Fitting an antibody to a head decoration protein

This site on a head decoration protein from bacteria mixes greasy valines and leucines with amides, acidic side chains and exposed backbone. A binder has to cover the first group while offering the rest partners to replace the water it displaces. The binder here is an antibody Fv. All structures and binding outcomes are computed, and none has been checked by experiment.

Target sequence: MTEKYPKEAHYIPHQLRAGDFPVVTESVIFGANQVLQAGAVVGVNAEGHYVLSVAAAEDTSKNPVAICYHDIVTDDSPAHGVVQLTGEVLGEQLQLGEGHTVSSVKAALRPLSIFVR

Starting antibody: VH: QVQLQQSGPRLVRPSQTLSLTCAISGDSISNKIQIWSWIRQSPSRGLEWLGRTIALSYWRNDYAVSVKSRITVNPDTSRNQFTLQLNSVTPEDTALYYCARSPIYSGNLLPLYFDYWGQGTLVTVSS VL: QSALTQPASVSGSPGQSITISCTGTSSDAGKLKYVNWYQQHPDKAPKVLLYETSKRASGVSSRFSGSKSGNTASLTISGLQAEDQADYHCSSSTSKGLVVFGGGTKLTVL

The predicted pose of the binder on its target:
């Protein structure tokens, strides 16, 4: 195979850096009646479904475990969606449930290899 | 302090489109932890939720079944307001119309309540 | 025909306790998973009193309390005062998050 393209290129240097830490995603089930944006900090409820993490929740969903990877609004039933399990995220882009702050989720997520900047 | 200021015509003829505006101060229409709704009130039906708009990466609208075929709620980010359009009105659409805000700090639609309301606009539909 | 049924009127004397009911019908919203209560004085917009069945909104007197048993939610006003004379509305949602209001209750303070 032969290359014929000119050696000339237009640089946008920051586009050549896809991020230093690998992003791992996973397909999960989100709970019903959720309004989540990309960047929502989620936990897992007693049914094993992902919901916005609220600090005063009575189950394990109070504990941040992942970042919602896309916008999703679930209706009256749980639905499949994608979470980010690892990687760098911007604190200013996070959707935080009641009682969480950028500082608190940064501390909770760091051991899970989610780094809030 | 959040304020919702309503405007729009108070008399609309049958078959025309009812159009109302809710201007927001002290908050942003694009605030992703808030949901913006229209509600109306009449002696025969009491309070009736009509619909809402939700700021995501796109605008998601939900509407009450009773008006779904005729209603549109439109956000306007440049003017920090949202509008109600109700098409093909009849005298049964005569009501006091309110706009209202709901926080979604839980991320869940089911426990939503309305913490701030507009002043109300009485709209009469008649010939 | 609301999915939520309230008595049309209730009355009480100053100092008494009164209860306003909100009963779910057989509809989706009639399950009363979460119930909100609003107070509305004449010519005013509604004002939230209680949300999530029993939580008081900011600035609401502890004389207002809420509870639920089965398909009936209750708003209780203790130590009834003249300014409590108003219309009271309950609301809940369908499983799809669509909001439904009760028919309203006129409270008269005698």
């Amino acid at each position: 195979m032969t290359e014929k393209y000119p050696k000339e290129a237009h640089y946008i240097p920051h586009q050549l850096r896809a991020g230093d830490f690998p992003v791992v995603t996973e397909s999960v089930i989100f709970g019903a009646n959720q309004v989540l944006q990309a960047g929502a900090v989620v936990g897992v409820n007693a049914e094993g479904h992902y919901v916005l993490s609220v600090a005063a929740a009575e189950d394990t969903s109070k504990n941040p475990v992942a970042i919602c990877y896309h916008d999703i609004v679930t209706d009256d039933s749980p639905a499949h969606g994608v979470v980010q399990l690892t990687g760098e995220v911007l604190g200013e882009q996070l959707q935080l449930g009641e009682g969480h702050t950028v500082s608190s989720v940064k501390a909770a997520l760091r051991p899970l290899s989610i780094f809030v900047r | 302090q959040v304020q919702l200021q309503q405007s729009g015509p108070r008399l609309v003829r049958p078959s025309q489109t009812l159009s109302l505006t809710c201007a927001i101060s002290g908050d942003s229409i694009s605030n992703k932890i808030q949901i913006w709704s229209w509600i109306r009130q009449s002696p025969s039906r009491g309070l009736e939720w009509l619909g809402r708009t939700i700021a995501l990466s796109y605008w998601r609208n939900d509407y009450a079944v009773s008006v779904k075929s005729r209603i549109t709620v439109n956000p306007d980010t440049s003017r920090n307001q949202f509008t109600l359009q109700l098409n093909s009105v009849t005298p049964e659409d005569t009501a006091l119309y309110y706009c209202a805000r709901s926080p979604i700090y839980s991320g869940n639609l089911l426990p939503l309540y309305f913490d701030y309301w507009g002043q109300g606009t009485l709209v009469t539909v008649s010939s | 025909q609301s999915a939520l049924t309230q008595p049309a009127s209730v009355s009480g004397s100053p100092g008494q306790s009164i209860t306003i009911s909100c009963t779910g019908t057989s509809s989706d919203a009639g399950k009363l998973k979460y119930v909100n209560w609003y107070q509305q004085h004449p010519d005013k917009a509604p004002k939230v009193l209680l949300y999530e069945t029993s939580k008081r909104a900011s600035g609401v007197s502890s004389r207002f309390s809420g509870s639920k048993s089965g398909n009936t939610a209750s708003l209780t006003i203790s130590g009834l005062q003249a300014e409590d004379q108003a219309d009271y509305h309950c609301s809940s949602s369908t499983s799809k998050g669509l909001v439904v209001f009760g028919g309203g209750t006129k409270l008269t303070v005698l």

Numbering runs sequentially along each chain, following no antibody scheme. Binder residues are marked VH or VL, and unmarked residues belong to the target. At the start, CDR-H2 meets Asp71, Val73 and Asp75, CDR-H3 hydrogen-bonds backbone to backbone with Asn33, Val35 and Glu98, and CDR-L3 reaches Asn33 and Asp76. Each candidate is built on, and compared with, the incumbent, the best design so far.

1. Problem: Do VH L56Y and VH Y105G together reduce affinity for the target? Solution: Yes, they reduce predicted affinity. In CDR-H2, VH Leu56 rests against Asp71; tyrosine also reaches Ile72 and Val73 and bonds to the Ile72 backbone, but VH Ser57 loses a hydrogen bond to Asp71. In CDR-H3, VH Gly105 gives up the packing and backbone bond to Glu98. Either edit could be responsible, and neither is kept.

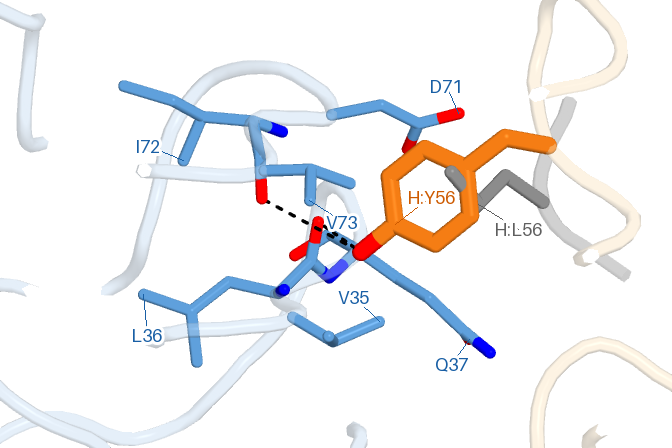
VH L56Y near target Asp71, Ile72 and Val73, with the old side chain gray, the new one orange and target residues blue. Here and below, any dashes link polar atoms that lie close in one sampled model; the text follows the consensus of the predictions, so the two can differ.

2. Problem: If VH Y105R is made, is the result a stronger or weaker binder? Solution: Stronger, by prediction. Arginine keeps the backbone bond and packing that tyrosine has with Glu98. A positive charge near this acidic loop residue may help, but no salt bridge appears, so the contacts leave the gain unexplained. This candidate becomes the incumbent.

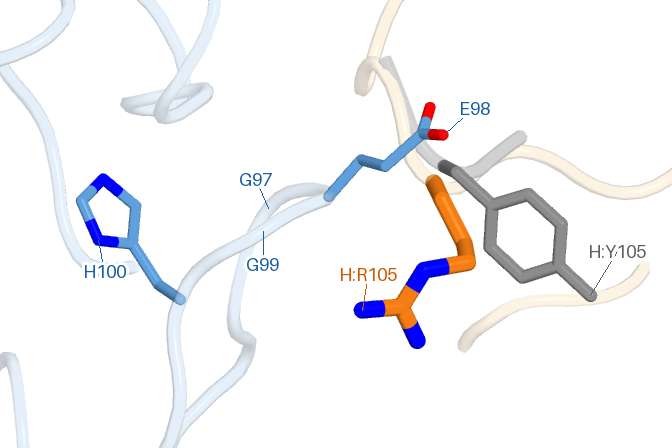
VH Y105R beside target Gly97, Glu98, Gly99 and His100.

3. Problem: Is VH L56Y alone good or bad for binding? Solution: It is predicted to be very bad. The incumbent's VH Leu56 only grazes Val35, Leu36, Asp71 and Val73, yet with tyrosine the antibody cannot be placed reliably on the target. The ring may fit poorly, though there are no new contacts to inspect. Leucine stays.

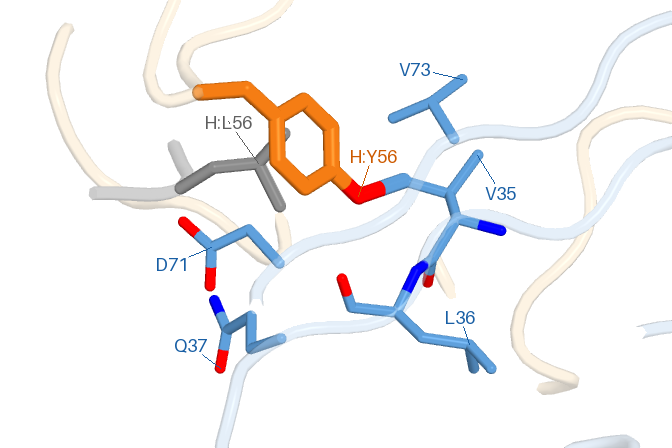
VH L56Y with target Val35, Leu36, Asp71 and Val73.

4. Problem: What happens to binding when the antibody carries VH W59V and VL A57P? Solution: Modelled binding improves. Neither position, in CDR-H2 and CDR-L2 respectively, touches the target consistently before or after. Elsewhere, VH Tyr58 now leans on Asp71 and bonds to the Val73 backbone, and VH Arg105 forms a salt bridge with Glu98. The effect seems indirect, perhaps through loop shape, and cannot be assigned to either edit. Both are carried forward.

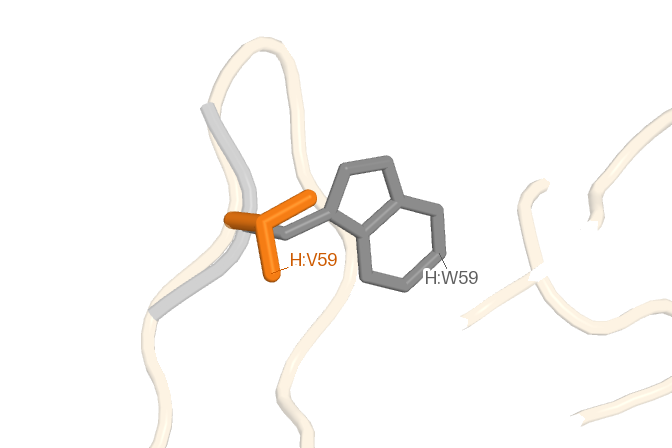
VH W59V, with the old binder laid onto the new pose and no target residue near enough to draw.

5. Problem: Does VH L109I weaken binding? Solution: No, it is expected to strengthen it. This CDR-H3 residue keeps its backbone bond to Asn33 and its contact with Val35, and now also packs against Asn33. Isoleucine branches closer to the backbone than leucine, which plausibly makes a snugger fit along this strand. The edit joins the incumbent.

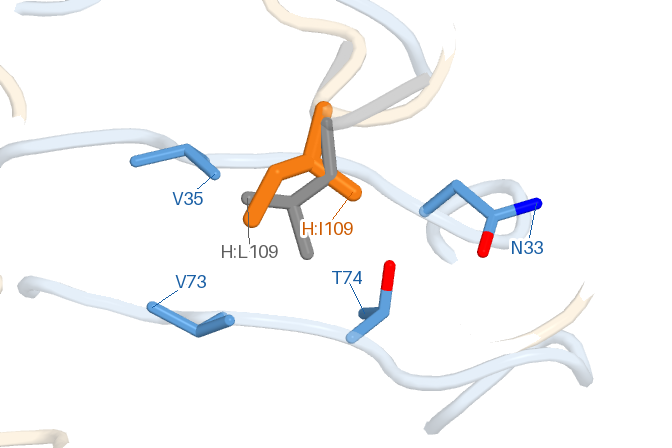
VH L109I near target Asn33, Val35, Val73 and Thr74.

6. Problem: How would you characterise the outcome of VH S106I with VL K55G? Solution: Predicted binding is severely impaired. VH Ser106 brushes Leu52 and Val54, and isoleucine settles against Val54, while glycine in CDR-L2 removes a faint contact with Glu98. Meanwhile VH Arg105 loses its backbone bond and packing with Glu98, and VH Tyr58 its bond to Val73. New hydrophobic contact apparently cannot repay those losses, whichever edit causes them. Both are dropped.

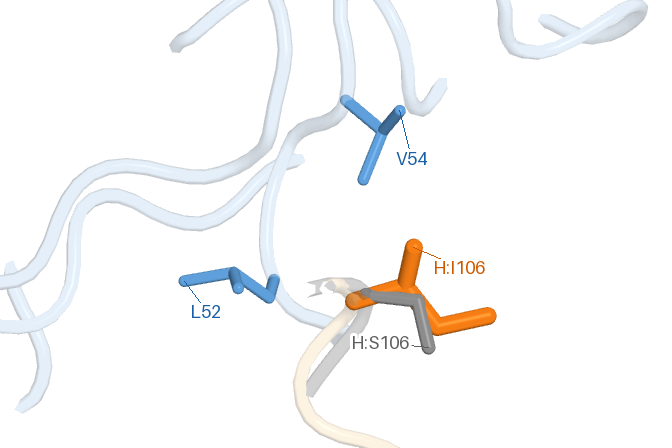
VH S106I beside target Leu52 and Val54.

7. Problem: Do VH S57V and VH R105P lower affinity? Solution: No, computed affinity stays about the same. VH Val57 keeps the backbone bond to Asp71 and trades serine's side-chain bond for packing. VH Pro105 gives up the salt bridge but retains packing and the backbone bond with Glu98, presumably through its carbonyl, since proline has no amide hydrogen. The VH Tyr58 bond to Val73 also goes. The retained backbone bonds may be what matters, or the edits may offset each other. The incumbent stands.

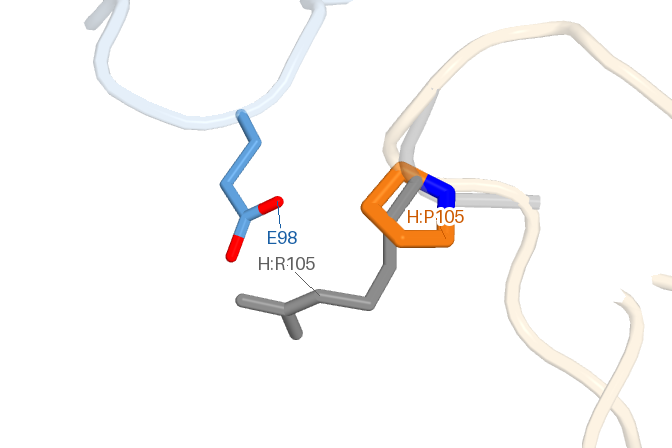
VH R105P beside target Glu98.

8. Problem: Would VH I109R make a stronger or weaker binder? Solution: Weaker, in the prediction. Arginine keeps the backbone bond to Asn33, adds hydrogen bonds to Asn33 and the Thr74 backbone, and pairs with Asp75. However, isoleucine's packing against Val35 disappears, as does the salt bridge from VH Arg105 to Glu98. Polar groups must shed water to pair up, so the new bonds may be worth less than they look. Isoleucine stays.

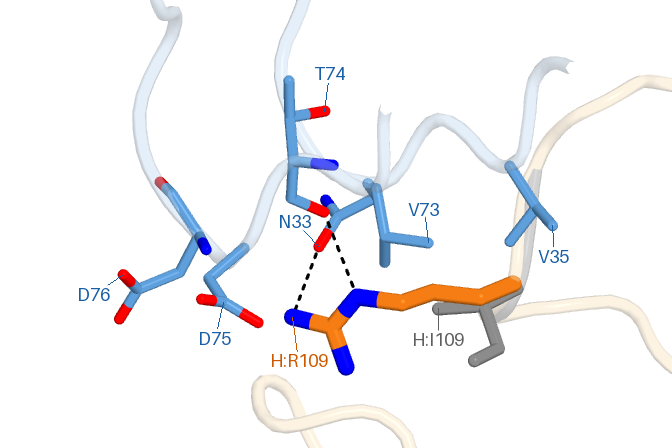
VH I109R with target Asn33, Val35, Thr74 and Asp75.

9. Problem: Is VH G107S good or bad for binding? Solution: Very bad, as modelled. VH Gly107 in CDR-H3 bonds backbone to backbone with Val35; serine loses that bond and merely skims Gln34, Leu52 and Val54. The VH Arg60 salt bridge to Asp75 and VH Arg105 packing against Glu98 also vanish. Glycine probably permits a close approach or backbone turn that a side chain obstructs. The edit is discarded.

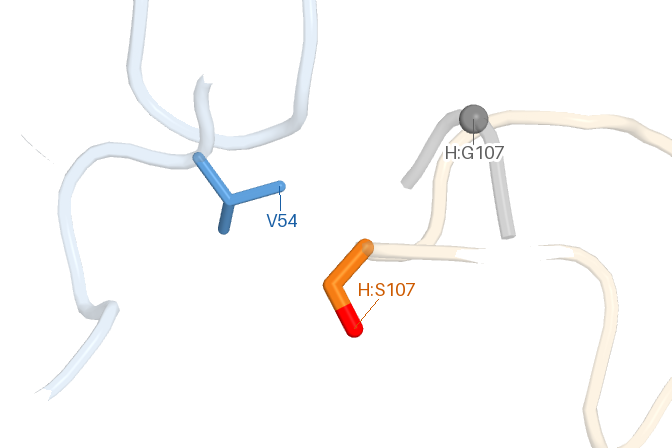
VH G107S near target Val54, with the old binder laid onto the new pose.

10. Problem: What happens to binding with VH G107I and VL S95V? Solution: It is predicted to deteriorate sharply. In the incumbent, VH Gly107 bonds to Val35 and VL Ser95 lightly touches Asn33 and Asp76; the candidate yields no dependable bound arrangement. The serine result casts suspicion on replacing the glycine, although the VL edit is not tested alone. Neither is kept.

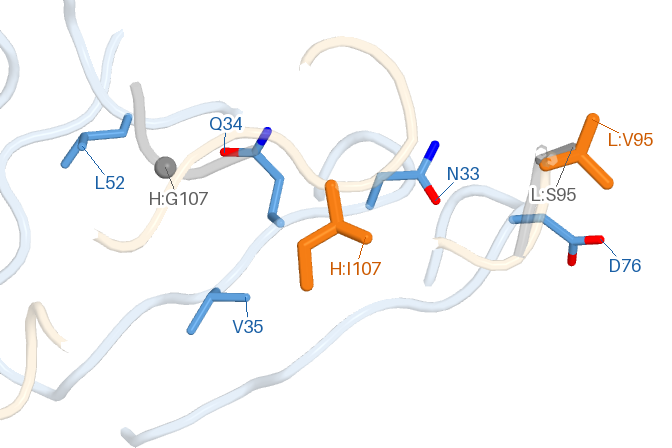
VH G107I and VL S95V laid onto the earlier design's pose, with target Asn33, Gln34, Val35, Leu52 and Asp76.

11. Problem: Does VH I109Q weaken binding? Solution: Yes, predicted binding falls steeply. Glutamine loses isoleucine's backbone bond to Asn33 and its packing against Val35, making only glancing contact with Asn33 and Gln34. The antibody shifts, and VH Ile33 packing against Gln95, the VH Tyr58 bond to Val73 and the VH Arg105 salt bridge all go. A polar amide seems a poor substitute for hydrocarbon beside Val35. The incumbent stands.

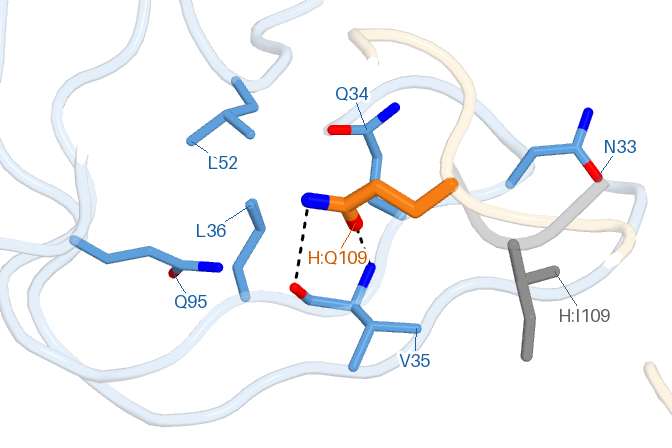
VH I109Q near target Asn33, Gln34 and Val35.

12. Problem: How would you describe the outcome of VH I109Y? Solution: Modelled binding is impaired. Tyrosine preserves isoleucine's contacts with Asn33 and Val35, reaches Val73, and adds hydrogen bonds to Asn33 and the Thr74 backbone. These local contacts do not explain the decline. VH Arg105 loses its salt bridge to Glu98, so the larger residue may disturb the rest of CDR-H3. The edit is dropped.

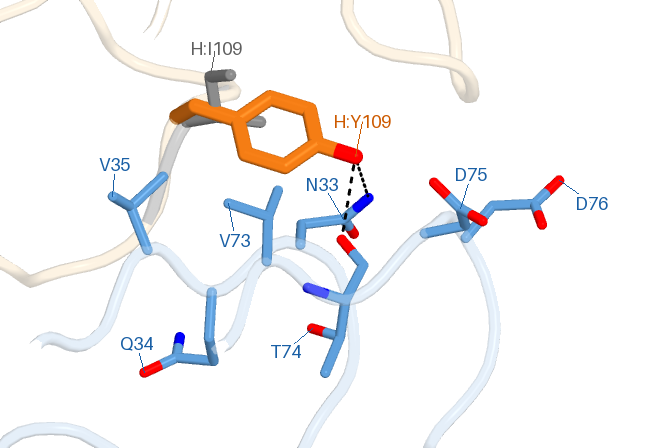
VH I109Y with target Asn33, Val35, Val73 and Thr74.

13. Problem: Does VL S95H reduce affinity? Solution: No, expected affinity is roughly unchanged. Serine in CDR-L3 hardly reaches Asn33 and Asp76, whereas histidine packs against Asp76 and hydrogen-bonds to it. That bond may do little more than replace one with water. The incumbent keeps serine.

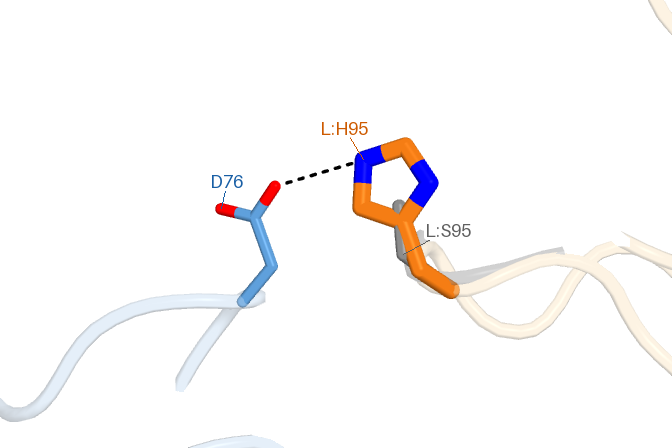
VL S95H beside target Asp76.

14. Problem: If VH L56Y is made on the present incumbent, is the binder stronger or weaker? Solution: Much weaker, by prediction. Tyrosine adds Val35 to leucine's contact with Asp71, and VH Arg60 gains contacts with Asn33, Thr74 and Asp75. But VH Ser57 loses its backbone and side-chain bonds to Asp71, and VH Ile33 leaves Gln95. The ring seems to be accommodated at its neighbour's expense. Leucine stays.

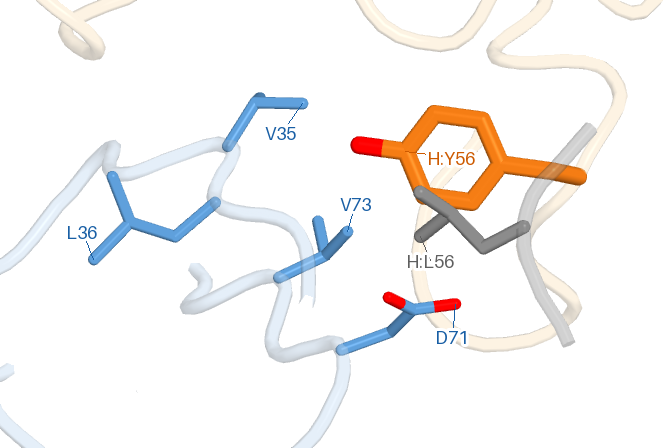
VH L56Y near target Val35, Leu36, Asp71 and Val73.

15. Problem: Is VH L56E good or bad for binding? Solution: The computed effect is very bad. Leucine lies against Asp71, but glutamate makes no lasting target contact, probably because the carboxylates repel. VH Ser57 loses its bonds to Asp71 and VH Tyr58 its bond to Val73; new contacts from VH Lys32 and VH Arg60 apparently fail to compensate. The edit is discarded.

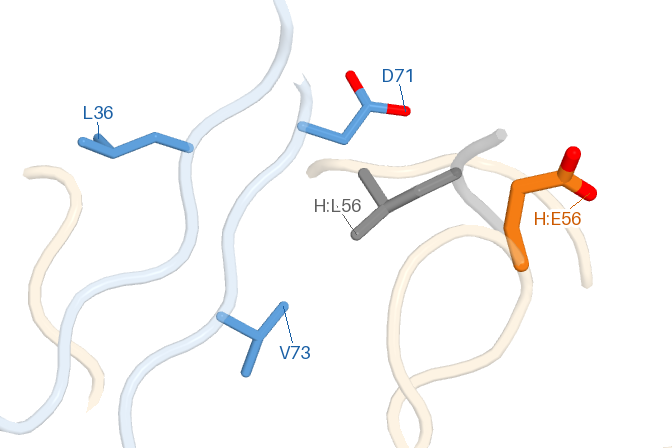
VH L56E with target Leu36, Asp71 and Val73.

16. Problem: What happens to binding when the antibody carries VH S57L? Solution: It is expected to deteriorate. Serine holds Asp71 through both backbone and hydroxyl, while leucine only rests against it. VH Lys32 gains contact with Asp71, but the VH Tyr58 bond to Val73 and the VH Arg60 salt bridge are lost. Valine in candidate 7 preserves the backbone bond, which may explain the difference, though it comes with a second edit. Serine stays.

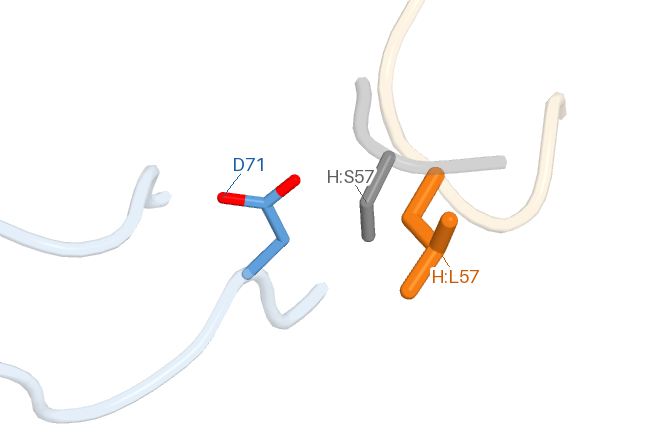
VH S57L beside target Asp71.

The best design is candidate 5, carrying VH W59V, VH Y105R, VH L109I and VL A57P. It is predicted to bind far better than the start, with a confidently modelled interface.

Final antibody: VH: QVQLQQSGPRLVRPSQTLSLTCAISGDSISNKIQIWSWIRQSPSRGLEWLGRTIALSYVRNDYAVSVKSRITVNPDTSRNQFTLQLNSVTPEDTALYYCARSPIRSGNILPLYFDYWGQGTLVTVSS VL: QSALTQPASVSGSPGQSITISCTGTSSDAGKLKYVNWYQQHPDKAPKVLLYETSKRPSGVSSRFSGSKSGNTASLTISGLQAEDQADYHCSSSTSKGLVVFGGGTKLTVL

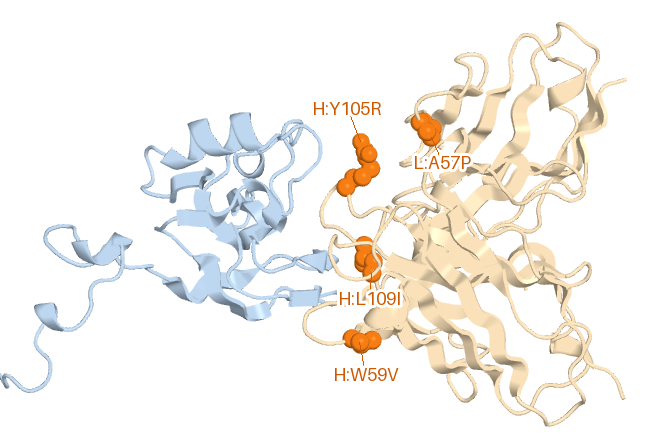
The final complex, with the target pale blue, the binder pale orange and side chains that differ from the start as orange spheres.

The predictions favor a CDR-H3 that keeps its backbone bonds to Asn33, Val35 and Glu98. That means glycine at VH 107 and a compact hydrophobic residue at VH 109, where isoleucine leads. At VH 105, arginine beats tyrosine beside Glu98, although the proline candidate suggests that the charge is not essential.

In CDR-H2, they favor VH Leu56 against Asp71 and a small residue at VH 57 that preserves backbone bonding to that aspartate. Around these, VH Tyr58 bonds to Val73, VH Ile33, VH Ile54 and VH Ile104 cover Val35, and VH Arg60 and VL Lys96 pair with Asp75 and Asp76 respectively. Edits away from the contact surface can also help.

The predictions disfavor tyrosine or glutamate at VH 56, leucine at VH 57, a side chain at VH 107, and polar or bulky residues at VH 109. Extra contacts rarely improve modelled binding here when they displace existing ones.